# Minibinder designs against an XRE family transcriptional regulator

The target is an XRE family transcriptional regulator from Eubacteriales.

Target sequence: MLFHEKLRELRVAKGFSQHFVAQQLRINDRSYQNYEYGKREPNIDTLILLSAIFKVSLDELLCRDDFLKSHEVCVDEH

Starting binder: SKEALEDLKTALQDLGDVMDYAERKGVEPPPEALERAKREIDELFARVKREHGDVGEEIRRVWKKDRKAGLRLTDEYIEAVEQ

Every structure and outcome described here was computed, and no binding was measured.

## 1. I41V/R50K

The starting binder served as the first template, the design to beat. Its I41 and R50, both in helix 2, had no lasting contact with the target. The design underperformed by a wide margin in silico and could not be placed reliably on the target. The contacts do not explain why such conservative replacements fared so poorly.

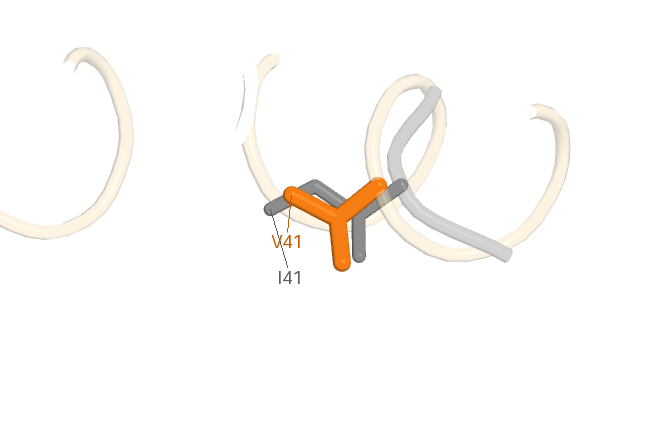
The I41V site, with no target residue near enough to draw; close-ups show old side chains in gray, new ones in orange and target residues in blue. In every panel, a dashed line is a polar contact in that particular model; the text follows the consensus of the predictions, so the two can differ.

## 2. D14A/V18L

In binder helix 1, D14 formed a salt bridge with target R11, lay against S17 and Q18, and hydrogen-bonded to the Q18 backbone. Binder V18 rested on target V12 and G15. The result was a large predicted loss, with no dependable binding mode. Alanine cannot make aspartate's polar interactions, and leucine may have crowded the close approach to target G15.

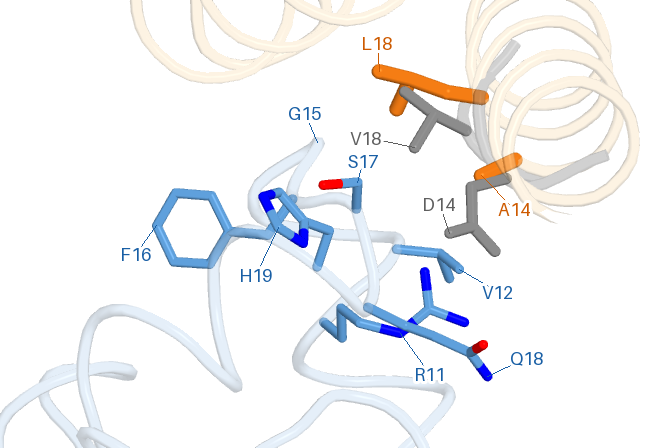
D14A/V18L with target R11, V12, G15, S17 and Q18.

## 3. V18I/Y21H/R36Q

Binder V18 and Y21 together covered target V12, G15 and A13, while R36 in helix 2 leaned on target F20. This design underperformed badly in silico, and its position was uncertain. Histidine offers less hydrophobic surface than tyrosine, and glutamine lacks arginine's reach and charge, either of which may have mattered.

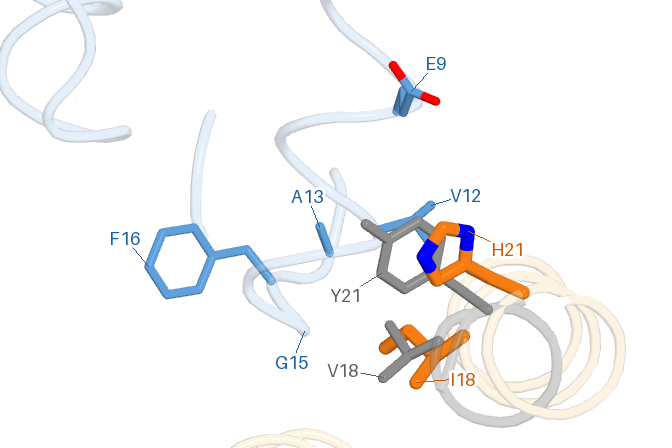
V18I/Y21H beside target V12, A13 and G15.

## 4. Y21M/P30L/A33D

Binder Y21 touched target V12 and A13, the loop residue P30 met target K14, and A33 in helix 2 faced target G15. A large predicted loss followed, without a credible complex. Aspartate may have brought a charge too near the backbone carbonyls around target G15, though the lost aromatic ring and loop proline were also possible causes.

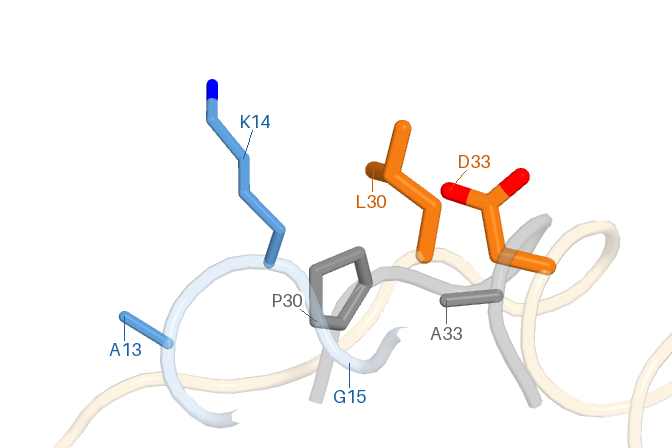
A33D/P30L near target A13, K14 and G15.

## 5. Q13E/D17I/A46K

Binder D17, in helix 1, formed a salt bridge with target R8, whereas binder Q13 and A46 made no consistent contact. In silico, the design underperformed the template heavily and found no settled position. Isoleucine cannot pair with an arginine's charge, a plausible cost that was not separated from the other replacements.

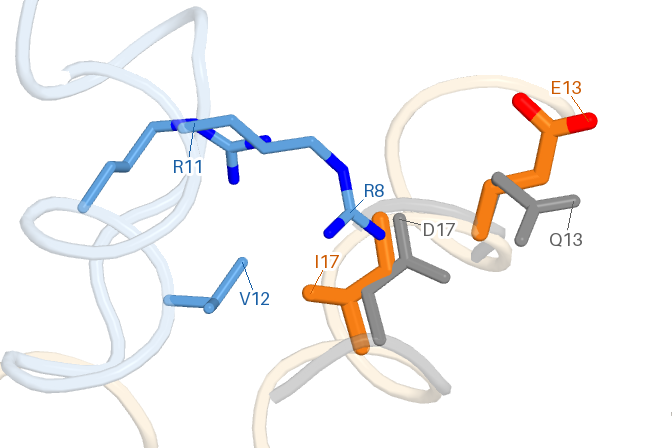
D17I/Q13E with target R8, R11 and V12.

## 6. V18L/Y21N/R36V

These replacements altered the binder residues covering target V12, A13, G15 and F20. The predicted loss was large, and no trustworthy interface emerged. Short, polar asparagine was probably a poor substitute for a ring lying on nonpolar side chains, and valine may have fallen short of target F20.

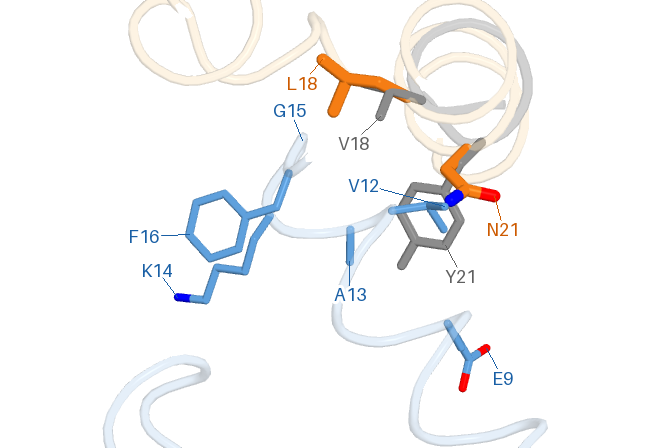
Y21N/V18L beside target V12, A13 and G15.

## 7. P30S/E35K/R36A

Binder P30 lay against target K14 and binder R36 against target F20, while E35 in helix 2 had no regular partner. The design fell far behind in silico, its placement unresolved. Serine may have loosened the binder's loop, and alanine removed nearly all the side chain that had reached the target's aromatic ring.

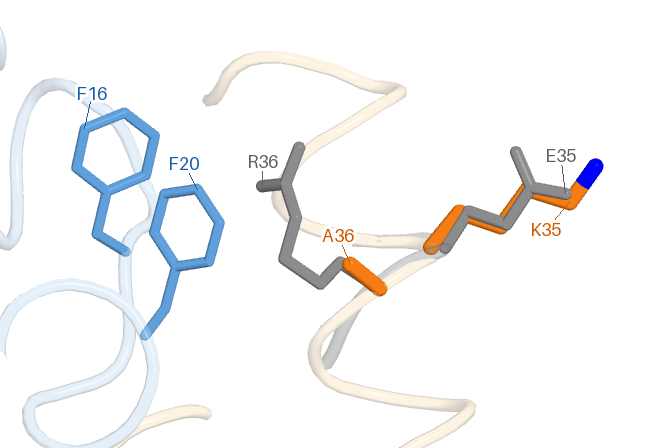
R36A/E35K with target F16 and F20.

## 8. V18F/P30V/R36K

The template's V18 touched target V12 and G15, its P30 touched K14, and its R36 touched F20. Replacing all three brought a large predicted loss and left the binding mode in doubt. Phenylalanine may have been too bulky for valine's space. Lysine kept arginine's charge but lacked the flat guanidinium group that can stack on a ring.

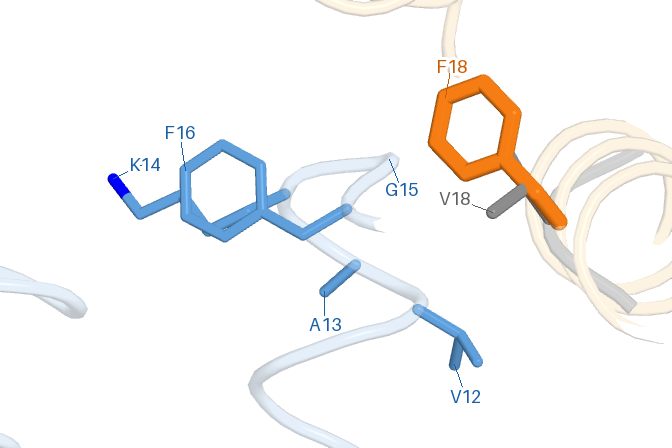
V18F near target V12, K14 and G15.

## 9. D14E/E40R

Binder D14 engaged target R11, S17 and Q18, and E40 in helix 2 hydrogen-bonded to target S17. The design underperformed sharply in silico, with no reliable docking. Glutamate's extra carbon may have moved the carboxylate out of register with target R11 and the Q18 backbone. Arginine, for its part, could not accept a hydrogen bond as E40 could.

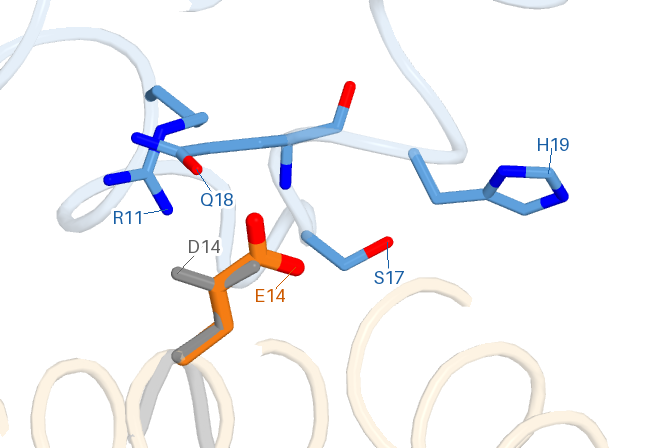
D14E with target R11, S17, Q18 and H19.

## 10. Q13M

Binder Q13, in helix 1, had no persistent contact with the target. Its replacement alone caused a large predicted loss, and the complex became uncertain. The contacts offer no explanation. Such sensitivity suggests that the template's predicted binding was fragile, which calls for caution in interpreting the other losses.

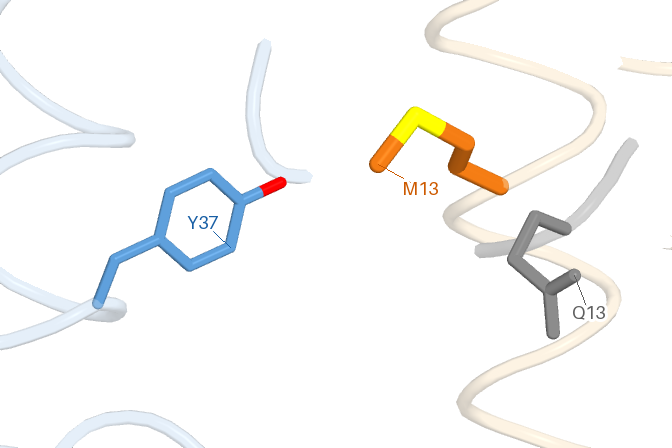
Q13M with target Y37.

## 11. Y21F/A33D/E40G

Binder Y21 rested on target V12 and A13, binder A33 on target G15, and binder E40 hydrogen-bonded to target S17. No convincing complex formed, and the design underperformed greatly in silico. Phenylalanine preserved the ring, so the likelier liabilities were the charge beside target G15 and the glycine, which removed a hydrogen-bonding group and tends to weaken helices.

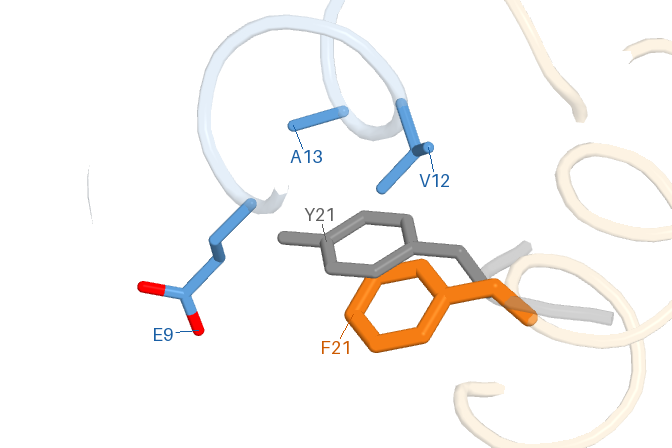
Y21F beside target E9, V12 and A13.

## 12. Y21K/A33L

Binder Y21 and A33 contacted a run of small target residues, the former V12 and A13 and the latter G15. The outcome was a large predicted loss with no well-defined placement. Flexible, charged lysine probably covered the nonpolar patch poorly, and leucine may have needed more room than the target's loop allowed.

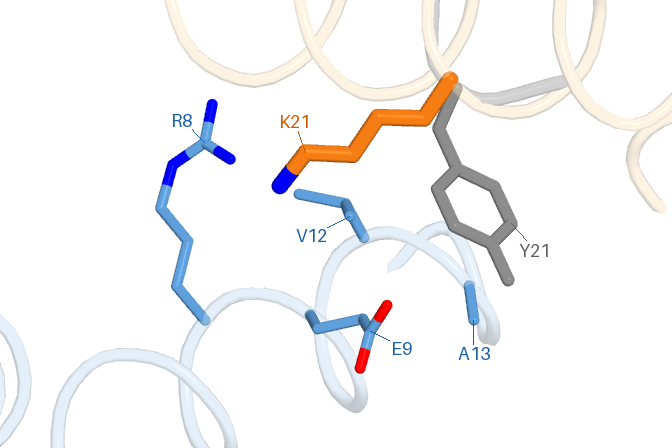
Y21K near target R8, E9, V12 and A13.

## 13. A69E

Binder A69 sat in helix 4 and made no sustained contact with the target. This design outperformed the template in silico and took its place. E69 likewise stayed out of the interface, so the contacts do not account for the gain. An indirect effect on the binder's fold or charge is possible.

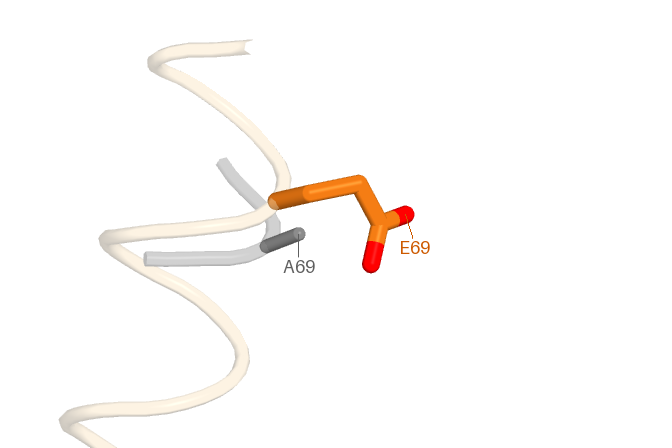
The A69E site, with no target residue close enough to appear.

## 14. D17E/Y21K/R36A

In the template, now carrying E69, D17 paired with target R8, Y21 covered target V12 and A13, and R36 met target F20. The design suffered a large predicted loss and could not be positioned with confidence. Although glutamate retained the negative charge, removing both the tyrosine ring and the arginine probably sacrificed much of the packing.

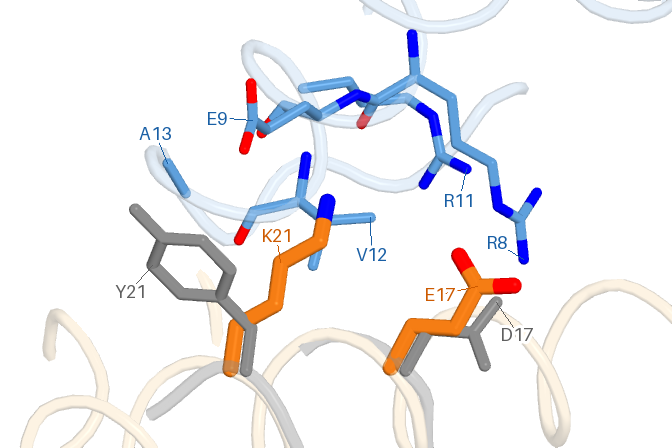
Y21K/D17E with target R8, R11, V12 and A13.

## 15. A33P/A37L

Binder A33 touched target G15, and A37, a turn further along helix 2, had no stable contact. The pair produced a large predicted gain and was carried into the template. P33 met target F16 as well as G15, while L37 grazed target G15 and S17.

Proline is compact and usually tolerated near the start of a helix, so it may have added surface without crowding. Leucine may have filled space beside the same target loop. Neither replacement was tested alone.

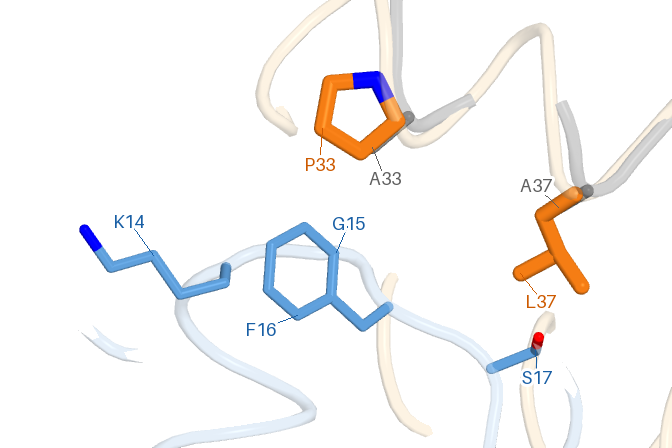
A33P/A37L beside target K14, G15, F16 and S17.

## 16. D14F/E40Y

Binder D14 supplied the salt bridge to target R11 and the hydrogen bond to the target Q18 backbone, while binder E40 bonded to target S17. With aromatics at both positions, the design underperformed severely in silico and lacked a reliable binding mode. Bulky, uncharged rings were probably ill suited to a polar site that had accommodated two carboxylates.

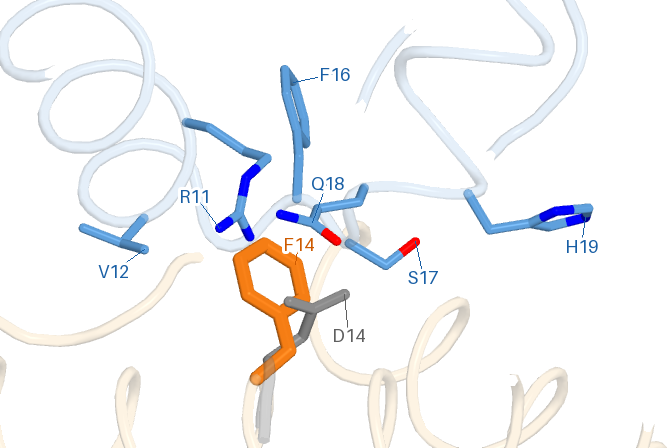
D14F with target R11, S17, Q18 and H19.

## 17. P33L/L37Y/E40T

Along binder helix 2, P33 lay against target G15 and F16, L37 brushed G15 and S17, and E40 hydrogen-bonded to S17. The predicted loss was large, leaving the complex ill defined. Leucine and tyrosine may have overfilled the space beside the target's loop, and threonine may have been too short to reach target S17.

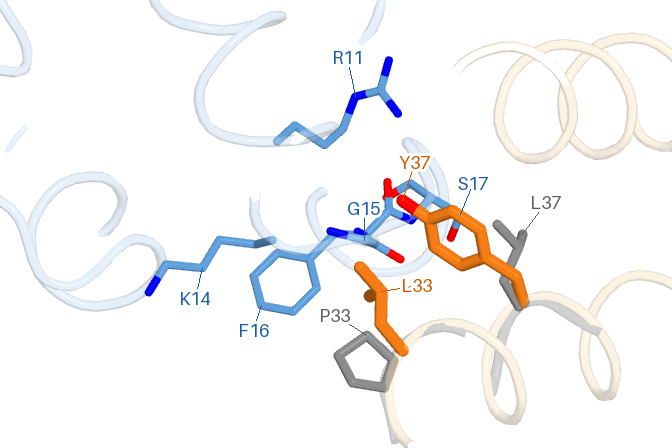
P33L/L37Y near target K14, G15, F16 and S17.

## 18. P33N/I41V/H52F

Binder P33 contacted target G15 and F16, while I41 and H52, also in helix 2, had no steady partners on the target. The design outperformed the template in silico, and all three replacements were kept. N33 retained both contacts and added a hydrogen bond to the backbone of target K14. V41 and F52 stayed outside the interface.

Elsewhere, binder Y21 gained contact with target E9 and binder P29 with target G15, and binder D7 no longer sat near the like-charged target D29. Asparagine's neutral amide can donate a hydrogen bond to a backbone carbonyl, which aspartate and leucine side chains cannot. That may have helped, although N33 was not tested alone. I41V had also appeared in design 1, so it did not by itself rule out a gain.

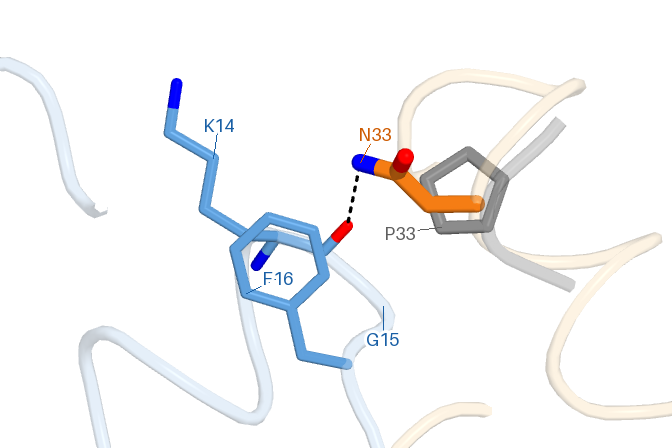
P33N with target K14, G15 and F16.

## 19. D14P/P29V/E40D

Binder D14 engaged target R11, S17 and Q18, and the loop residue P29 touched target G15. Binder E40 bonded to target S17 and by now also rested on H19. A large predicted loss resulted, with no dependable placement. Proline removed the carboxylate and probably distorted helix 1, valine may have loosened the loop, and aspartate shortened the reach toward target S17.

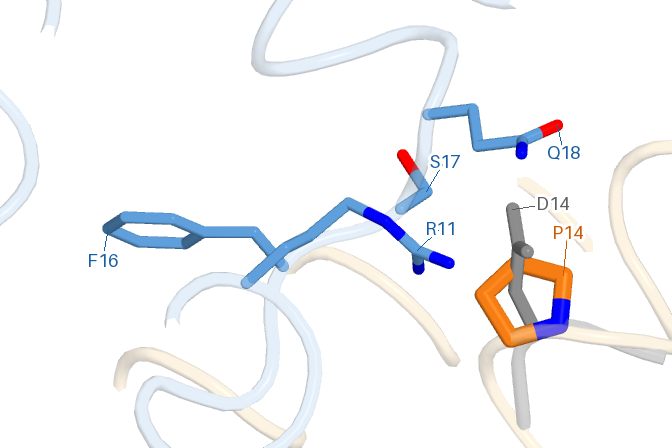
D14P beside target R11, F16, S17 and Q18.

## What the predictions favor for this target

Design 18 was the best overall. It carried A33N/A37L/I41V/H52F/A69E relative to the starting binder, far outperformed it in silico, and had a confidently predicted interface.

Final binder: SKEALEDLKTALQDLGDVMDYAERKGVEPPPENLERLKREVDELFARVKREFGDVGEEIRRVWKKDRKEGLRLTDEYIEAVEQ

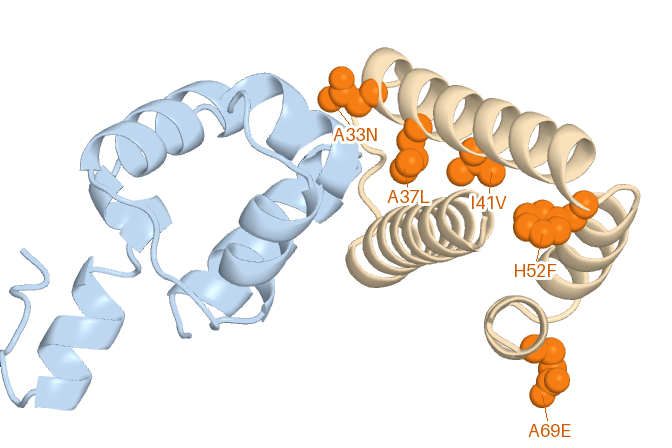
The final complex, with the target in pale blue, the binder in pale orange and side chains that differ from the start as orange spheres.

The predictions favor a binder that fits closely around the target's G15–S17 loop and its flanking helices. Acidic side chains carried the polar contacts: binder D14 with target R11 and the Q18 backbone, D17 with target R8, and E40 with target S17 and H19. Every design that altered one of them lost ground, even with the charge preserved, though always alongside other replacements.

For packing, the models favor a small hydrophobic residue at binder position 18, against target V12 and G15, and tyrosine at 21, across target E9, V12 and A13. They also support keeping binder P29 and P30 against target G15 and K14, R36 on target F20, and L37 on target S17. Binder position 33 appeared to suit a compact, uncharged residue, with asparagine able to bond to the target K14 backbone.

The predictions argue against aspartate or leucine at binder position 33, extra bulk at 18, aromatics at 14 and 40, and shortening R36. These warnings are inferences from combined replacements. Positions without target contacts also deserve care, since Q13M alone brought a large predicted loss and A69E alone a predicted gain.